# Side-chain replacements in an antibody Fv against a killer toxin-like crystallin domain

The surface that the binder covers consists mostly of loops, with exposed aromatic and aliphatic side chains bordered by polar and charged ones. It belongs to a Streptomyces killer toxin-like beta/gamma crystallin domain-containing protein from Streptosporangiaceae. All structures and outcomes described here are computed, and none comes from an experiment.

Target sequence: MAAAALAVGAGVTVLPAAPAWAANSECTVQNFWTTCSTGNLSAVNGWIEVTTFESYIGNPLCDASEIRWKVVDATNGHVVGRGTGATNRWRISGLTNSYYGRLDNCPRMTIRIHNS

Starting Fv: VH: DVQLQESGPSLVKPSQTLSLTCSVTGDSITSNLWSWIRKFPGNRLEYMGYVNFSGKTLYNPSLKSRISITRDTSKNQYYLDLNSVTTEDTATYYCANGSLQYWGQGTLVTVSA VL: DIVLTQSPATLSVTPGNSVSLSCRASQSVSNDLHWYQQKSHESPRLLIKAASTLMSGIPSRFSGSGSGTDFTLSINSVETEDFGMYFCQQSYGDFATFGGGTKLEIK

Computed backbone of the complex, before any changes:
């Protein structure tokens, strides 16, 4: 079940309280910067899903096809998933730990990770 | 650790092209955005433009007809060419990454007859 | 162009006192406003990104606040190493612009 998102990170406003079973974390890359990392999120249902998208229409610095993202196990530093381009709730299964998402390339792009 | 270093002539004659090189170490030129900035006498900073990781450029409109920023990925370098210079182009020129966190030491270029 | 107006142009302070430097944008830049220090014969040094995020290695006496059009850099208990030029820079638009700077000098 998708629920209201909680966003945590530099420059991100914390949204109103969501149900305890609904959790996400996101970051948006500052203009002229290339990277951001989300907060950590426990894979409480055995998976993490990834959403990436363009936060600024008409971005002159890159387009959504150039997004490079990864999900990293915060407990050991292993990359458990990676991809390119915009995606919507791409599921990574078989997970038991705490994870963060990261963008590596594109200003004004957002990564959101979900555990529910 | 990312390091940038500018190189090129310190004196250029009016109407000629000012050409500078930025050598980058500690990062691949294709993994970031790369900028040129200049500081005029009197401490005014001007952002000149960038080249991004895919080779696209964006230039300050005030320089658009005169400026070219290019790169050579095999040498891990990027370049500034500024055409038709005048004495008003005398400045310290800096290379920097896109977020302007990492800067070169700067090189003073004087435009004089 | 997004114009950044810094005030005052020169600020004289006795070491140990606290100061605030102002940067005003001609239009909203959200939190895409950054602060730099530049000492004589050195390159600019990024102090604060995104209005309020202190960069690693910058002393905690520096802090930033504001959003939209009005931004402040604060230095609590100024030290002699803090004297020099301070610039704000916006990254909201398609290309960066800088403020005219504030010179922080010993009183």
């Amino acid at each position: 079940m998708a629920a209201a998102a909680l966003a945590v990170g530099a420059g991100v406003t914390v949204l109103p309280a969501a149900p305890a079973w609904a959790a996400n974390s996101e970051c948006t890359v500052q203009n002229f910067w290339t990277t951001c990392s989300t907060g950590n999120l426990s894979a409480v249902n055995g998976w993490i899903e990834v959403t990436t998208f363009e936060s600024y229409i008409g971005n002159p610095l890159c387009d959504a096809s150039e997004i490079r993202w990864k999900v990293v196990d915060a407990t050991n530093g292993h990359v458990v998933g990676r991809g390119t381009g915009a995606t919507n709730r791409w599921r990574i299964s078989g997970l038991t730990n705490s994870y963060y998402g990261r963008l590596d390339n594109c200003p004004r792009m957002t990564i959101r990770i979900h555990n529910s | 650790d990312v390091q940038l270093q500018e190189s090129g002539p310190s004196l250029v004659k009016p109407s000629q092209t000012l050409s500078l090189t930025c050598s980058v170490t500690g990062d691949s030129i294709t993994s970031n955005l790369w900028s040129w900035i200049r500081k005029f006498p009197g401490n005014r900073l001007e952002y000149m433009g960038y080249v991004n990781f895919s080779g696209k450029t964006l230039y300050n409109p005030s320089l658009k007809s005169r400026i070219s920023i290019t790169r050579d990925t095999s040498k891990n370098q990027y370049y500034l060419d500024l055409n038709s210079v005048t004495t008003e182009d005398t400045a310290t020129y800096y290379c920097a990454n896109g977020s302007l966190q990492y800067w070169g030491q700067g090189t003073l270029v004087t435009v004089s007859a | 162009d997004i114009v950044l107006t810094q005030s005052p142009a020169t600020l004289s302070v006795t070491p140990g006192n606290s100061v605030s430097l102002s940067c005003r944008a001609s239009q909203s830049v959200s939190n895409d406003l950054h602060w730099y220090q530049q000492k004589s014969h050195e390159s600019p040094r990024l102090l604060i990104k995104a209005a309020s995020t202190l960069m690693s290695g910058i002393p905690s006496r520096f802090s930033g606040s504001g959003s939209g059009t009005d931004f402040t850099l604060s230095i609590n208990s100024v030290e002699t190493e803090d004297f020099g030029m301070y610039f704000c820079q916006q990254s909201y638009g398609d290309f960066a612009t800088f403020g005219g700077g504030t010179k922080l000098e010993i009183k």

Numbering is sequential along each chain, and binder residues are marked heavy or light. The starting Fv contacts the target's Gln30 to Trp33, Pro60 to Cys62, Glu66, and Asn105 to Arg108. Each mutant is built on and compared with the parent, the best design up to that point.

## 1. Light Lys49Ser

Light Lys49Ser leaves predicted affinity about the same. This framework lysine lies against the target's Trp33, which serine hardly reaches. The contact appears to add little, and the parent is retained.

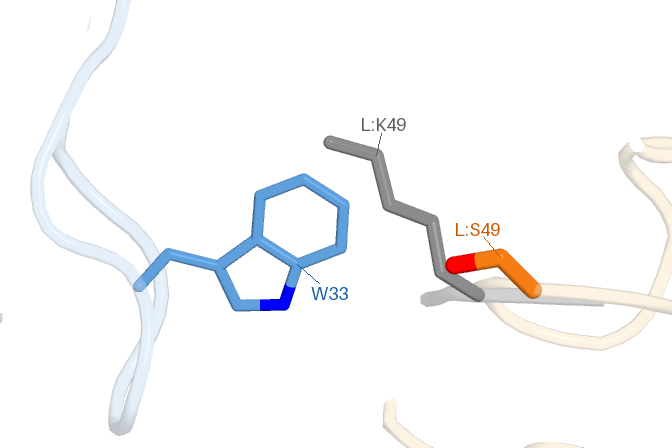
Light Lys49Ser beside target Trp33, with the old side chain in gray, the new one in orange and target residues in blue. These views use one predicted model apiece and draw its polar contacts as dashes; the text goes by what most predictions agree on, which may be fewer bonds.

## 2. Heavy Ser99Asn

Heavy Ser99Asn ranks level with the parent, which stays. Both versions of this CDR-H3 residue pack against target Trp33 and form a main-chain hydrogen bond with target Phe32. That bond needs no particular side chain, which may explain the tolerance.

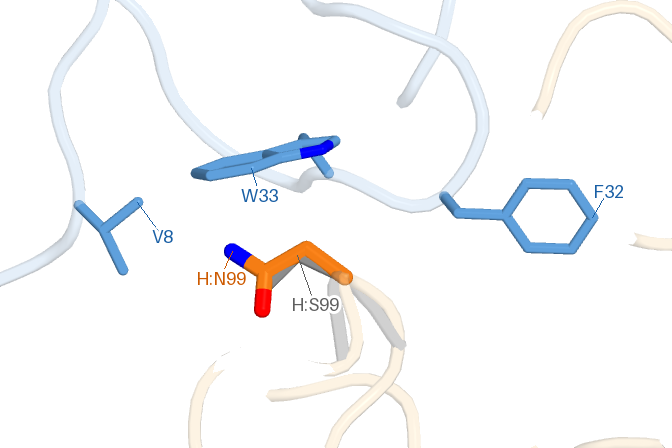
Heavy Ser99Asn near target Val8, Phe32 and Trp33, with the old binder laid onto the new pose.

## 3. Heavy Leu33Pro + Lys56Tyr + Gly98Asp + light Thr53Tyr

Heavy Leu33Pro + Lys56Tyr + Gly98Asp + light Thr53Tyr is predicted to bind worse, and is dropped. In the parent, heavy Leu33 rests on target Pro107, heavy Lys56 grazes target Cys62, Asp63 and Glu66, and heavy Gly98 grazes target Phe32. Light Thr53 has no consistent contact.

The mutant has no reliable pose. Proline could distort CDR-H1, and aspartate would put a charge beside a nonpolar ring, but the causes cannot be separated.

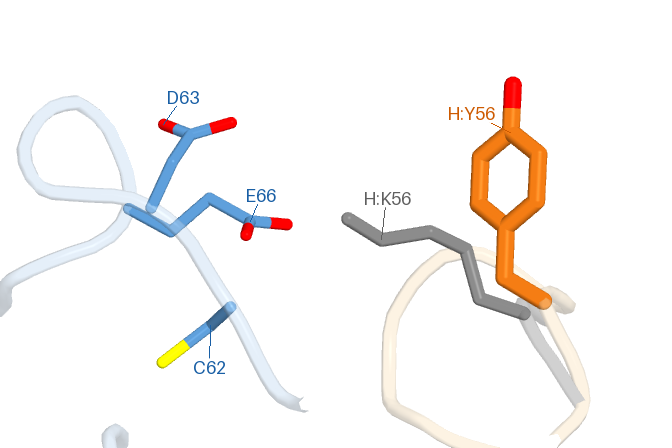
Heavy Lys56Tyr near target Cys62, Asp63 and Glu66, with the mutant laid onto the parent's pose.

## 4. Light Ala96Gln

With light Ala96Gln, predicted affinity is higher. Alanine at this CDR-L3 position scarcely meets the target's Phe32, whereas glutamine packs against it, probably filling space beside the ring. Heavy Phe53 also gains contact with target Pro107. This mutant becomes the parent.

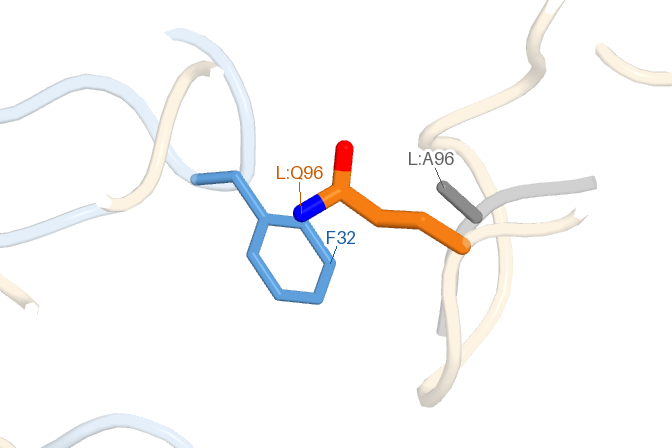
Light Ala96Gln beside target Phe32.

## 5. Heavy Phe53Leu + Gln101Glu + light Phe95His + Gln96Ala

Heavy Phe53Leu + Gln101Glu + light Phe95His + Gln96Ala ranks far lower and is discarded. In the parent, heavy Phe53 covers target Thr34 and Asn105 to Pro107, and heavy Gln101 lies on target Trp33. Light Gln96 packs against target Phe32, which light Phe95 only brushes.

No dependable pose emerges. Reversing the gain at light 96 plausibly contributes, though the other replacements may as well.

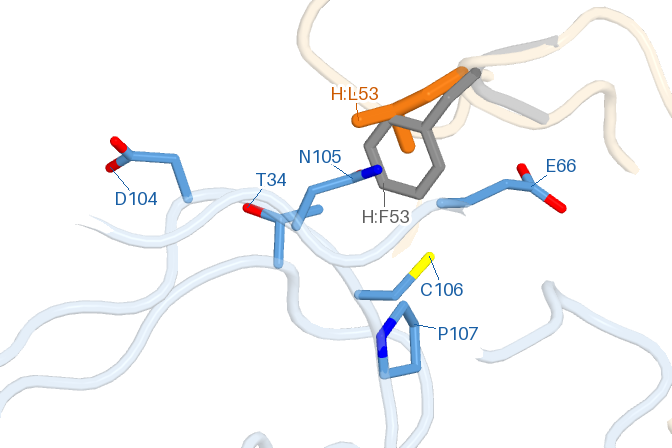
Heavy Phe53Leu near target Thr34, Glu66 and Asp104 to Pro107, with the mutant laid onto the parent's pose.

## 6. Heavy Phe53Ser

Heavy Phe53Ser lowers predicted affinity. The CDR-H2 ring spans target Thr34, Asn105, Cys106 and Pro107, while serine offers only a hydrogen bond to Asn105. In this parent, the bond apparently cannot make up for the lost packing, and phenylalanine stays.

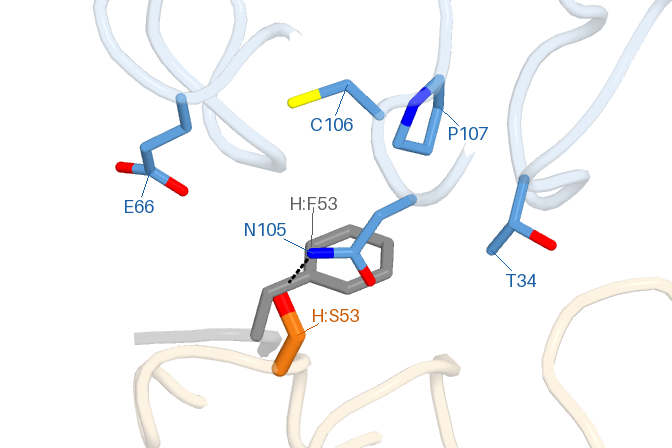
Heavy Phe53Ser among target Thr34, Glu66 and Asn105 to Pro107.

## 7. Light Asp32Tyr + Gln96Ala

Light Asp32Tyr + Gln96Ala is predicted to bind far worse and is set aside. The replacements remove a CDR-L1 aspartate that hydrogen-bonds to target Gln30 and the glutamine that packs against target Phe32. The mutant cannot be placed with confidence. Tyrosine may be too bulky for this polar site, but its effect is confounded with the loss of light Gln96.

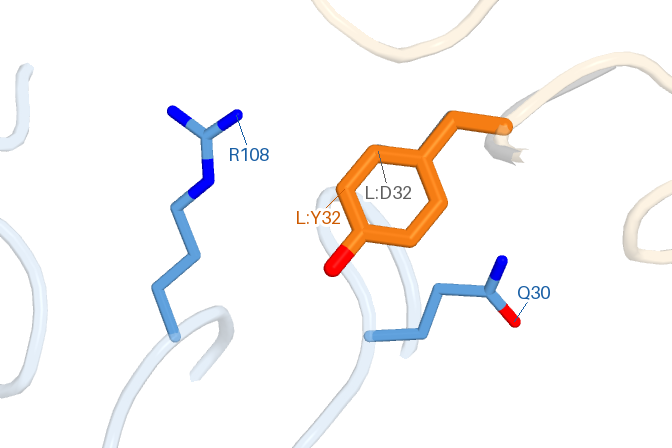
Light Asp32Tyr near target Gln30 and Arg108, with the mutant laid onto the parent's pose.

## 8. Heavy Tyr50Met

Heavy Tyr50Met makes no appreciable difference to the ranking. Methionine preserves this CDR-H2 position's packing on target Phe32 and Leu61, but loses tyrosine's hydrogen bonds to the backbone of target Pro60 and Leu61. Heavy Leu33 picks up target Thr34, while heavy Phe53 leaves target Thr34 and Pro107. Nonpolar bulk seems sufficient here, and the parent is unchanged.

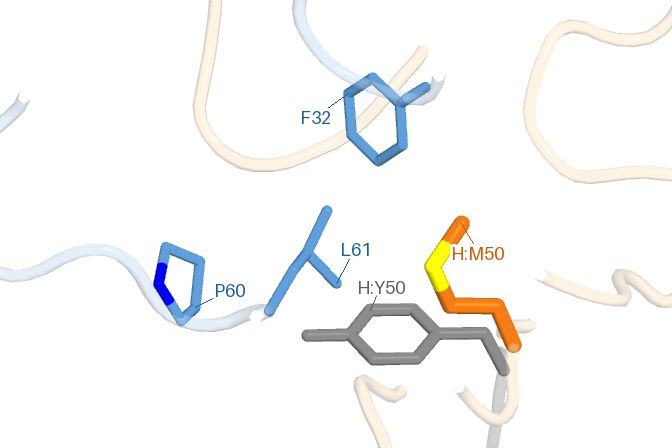
Heavy Tyr50Met beside target Phe32, Pro60 and Leu61.

## 9. Heavy Tyr50Met + light His34Tyr

Heavy Tyr50Met + light His34Tyr ranks higher and becomes the parent. Light His34, in CDR-L1, barely reaches target Gln30. The longer tyrosine hydrogen-bonds to target Gln30 and Trp33 and packs against the tryptophan. Heavy Met50 now rests only on target Leu61, while heavy Leu58 gains target Phe32 and heavy Phe53 gains target Glu66.

Because heavy Tyr50Met alone is neutral, the gain probably comes from light Tyr34, although it may depend on the pairing.

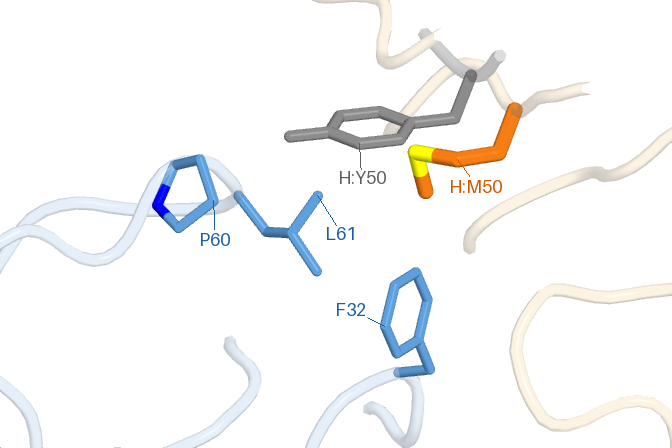
Heavy Tyr50Met in the double mutant, beside target Phe32, Pro60 and Leu61.

## 10. Heavy Ser31Tyr + Leu33Thr + Phe53Arg + light Ala50Asn

Predicted affinity is far lower for heavy Ser31Tyr + Leu33Thr + Phe53Arg + light Ala50Asn, so the parent stands. In that parent, heavy Leu33 packs on target Phe32, Thr34 and Pro107, and heavy Phe53 on target Cys62, Glu66, Asn105 and Cys106. Heavy Ser31 and light Ala50 only skim target Asp104 and Gln30, respectively.

The mutant's pose is uncertain. Making two nonpolar contact residues polar at once is a plausible cause, but no replacement is isolated.

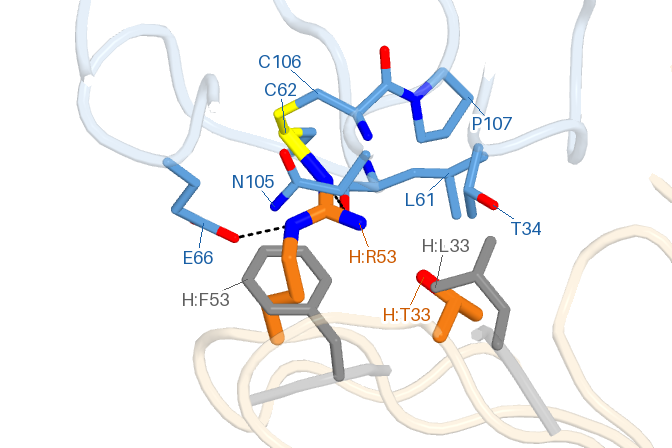
Heavy Phe53Arg and Leu33Thr with target Thr34, Leu61, Cys62, Glu66 and Asn105 to Pro107.

## 11. Heavy Phe53Ser + Ser99Ala + light Asp94Tyr + Phe95Thr

Heavy Phe53Ser + Ser99Ala + light Asp94Tyr + Phe95Thr is predicted to bind better, and all four replacements are carried forward. Light Asp94, in CDR-L3, hardly touches target Phe32. Tyrosine there packs on target Asn31, Phe32, Pro60 and Leu61 and hydrogen-bonds to target Arg108.

Heavy Ala99 keeps the main-chain bond to target Phe32 and the packing on target Trp33. Heavy Ser53 only grazes target Asn105, and light Thr95 makes no lasting contact. Heavy Leu58 shifts from target Phe32 to Pro60, and light Gly93 loses its backbone bond to target Asn31.

Light Tyr94 is the likeliest source of the gain, since a ring suits this nonpolar patch better than a carboxylate. It may outweigh heavy Phe53Ser, which alone ranks lower in mutant 6, but it is not tested separately.

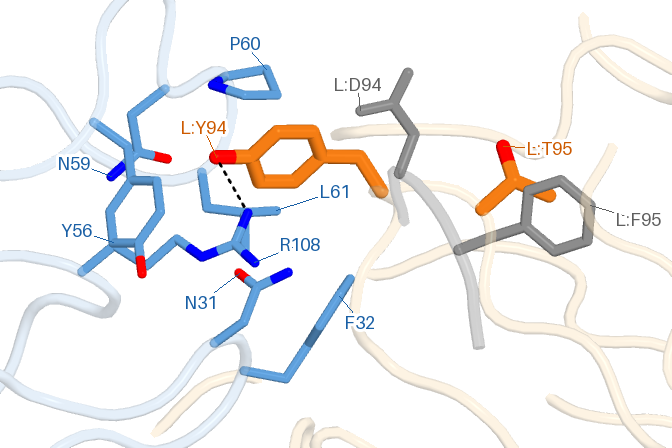
Light Asp94Tyr and Phe95Thr with target Asn31, Phe32, Tyr56, Asn59 to Leu61 and Arg108.

## 12. Heavy Gln101Ala

For heavy Gln101Ala, predicted affinity is essentially unchanged. Alanine at this CDR-H3 position still packs against target Trp33, suggesting that the amide is dispensable. The parent keeps glutamine.

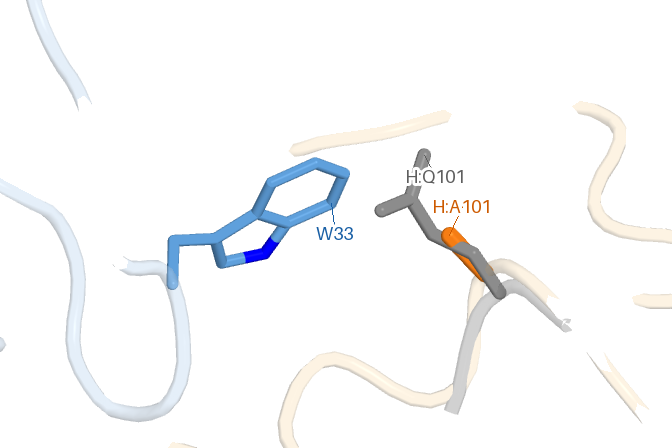
Heavy Gln101Ala beside target Trp33.

## 13. Light Gln96Ala

Light Gln96Ala ranks far lower and is rejected. Alanine still contacts target Phe32, and light Ser91 now does too. However, light Tyr94 loses its packing on target Asn31 and Leu61 and its hydrogen bond to target Arg108. Glutamine therefore seems to support the arrangement of CDR-L3 as well as touching the target. Its loss may also contribute to the results for mutants 5 and 7.

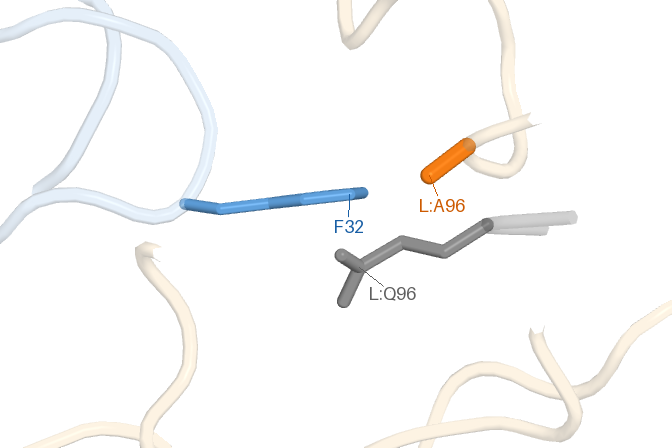
Light Gln96Ala beside target Phe32.

## 14. Heavy Ser31Thr + Leu58Phe + light Asp32Ser + Tyr94Lys

Heavy Ser31Thr + Leu58Phe + light Asp32Ser + Tyr94Lys is predicted to bind far worse and is not kept. Light Lys94 only brushes target Phe32, giving up tyrosine's broad packing and hydrogen bond. Light Ser32 loses aspartate's hydrogen bond to target Gln30 and its salt bridge with target Arg108.

Heavy Phe58 barely meets target Leu61, whereas leucine packs on both it and Pro60. Heavy 31 remains peripheral, and heavy Leu33 loses target Phe32. The light-chain replacements remove both side-chain partners of target Arg108 and bring a positive charge near it, a likely but unproven explanation.

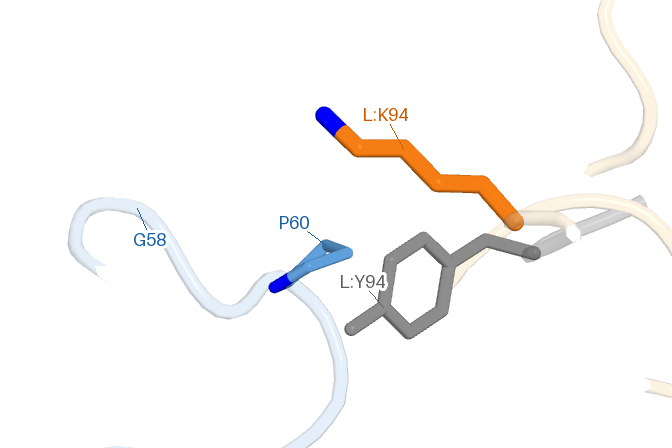
Light Tyr94Lys near target Gly58 and Pro60, with the old binder laid onto the new pose.

## 15. Heavy Leu58Asn

Heavy Leu58Asn raises predicted affinity and is adopted. The CDR-H2 asparagine keeps contact with target Leu61 but releases target Pro60, which heavy Lys56 now packs against. Heavy Tyr47 gains target Phe32, light Gly93 recovers its backbone bond to target Asn31, and light Asp32 loses its bond to target Gln30. Asparagine's own contacts do not explain the gain, which may come from this resettling of the interface.

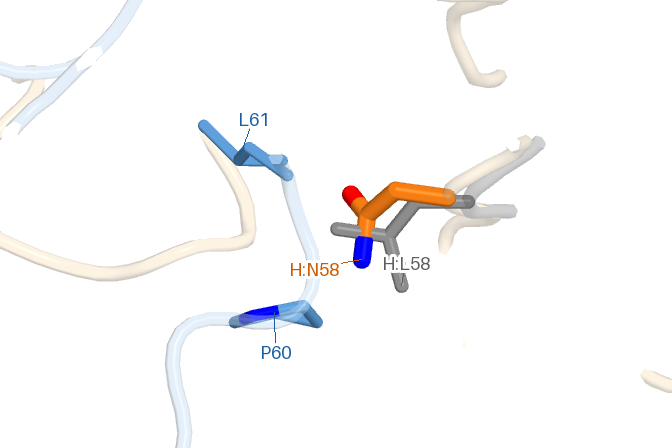
Heavy Leu58Asn beside target Pro60 and Leu61.

## The final design and what the target favors

Mutant 15 is the best design overall. It ranks far higher than the starting Fv, and its interface is modelled with confidence. It carries heavy Tyr50Met + Phe53Ser + Leu58Asn + Ser99Ala and light His34Tyr + Asp94Tyr + Phe95Thr + Ala96Gln.

Final Fv: VH: DVQLQESGPSLVKPSQTLSLTCSVTGDSITSNLWSWIRKFPGNRLEYMGMVNSSGKTNYNPSLKSRISITRDTSKNQYYLDLNSVTTEDTATYYCANGALQYWGQGTLVTVSA VL: DIVLTQSPATLSVTPGNSVSLSCRASQSVSNDLYWYQQKSHESPRLLIKAASTLMSGIPSRFSGSGSGTDFTLSINSVETEDFGMYFCQQSYGYTQTFGGGTKLEIK

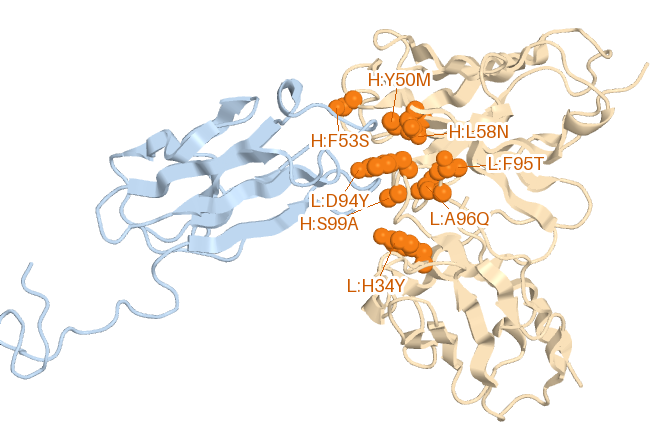
The final complex, with the target in pale blue, the binder in pale orange and side chains that differ from the start as orange spheres.

The predictions favor a binder that encloses the target's Phe32 and Trp33 and covers its Pro60 and Leu61. The clearest preference is for glutamine over alanine at light 96, beside target Phe32. Tyrosines at light 34 and 94 combine packing with hydrogen bonds to target Trp33 and Arg108, respectively, though both are supported only in combination with other replacements. Nonpolar side chains at heavy 33 and 50 add packing, and asparagine is preferred to leucine at heavy 58.

Around this core, light Asp32 pairs with target Arg108, heavy Lys56 with target Asp63, and heavy Asn52 and Ser54 with target Glu66. Backbone bonds from light 91 to 93 hold target Asn31, and another from heavy 99 holds target Phe32. Light 49 and heavy 99 and 101 tolerate small side chains.

The predictions argue against shortening light Gln96, or trimming heavy Phe53 without a gain elsewhere. Less directly, they disfavor replacing light Asp32, light Tyr94 or heavy Leu33, since every combination that does so ranks lower.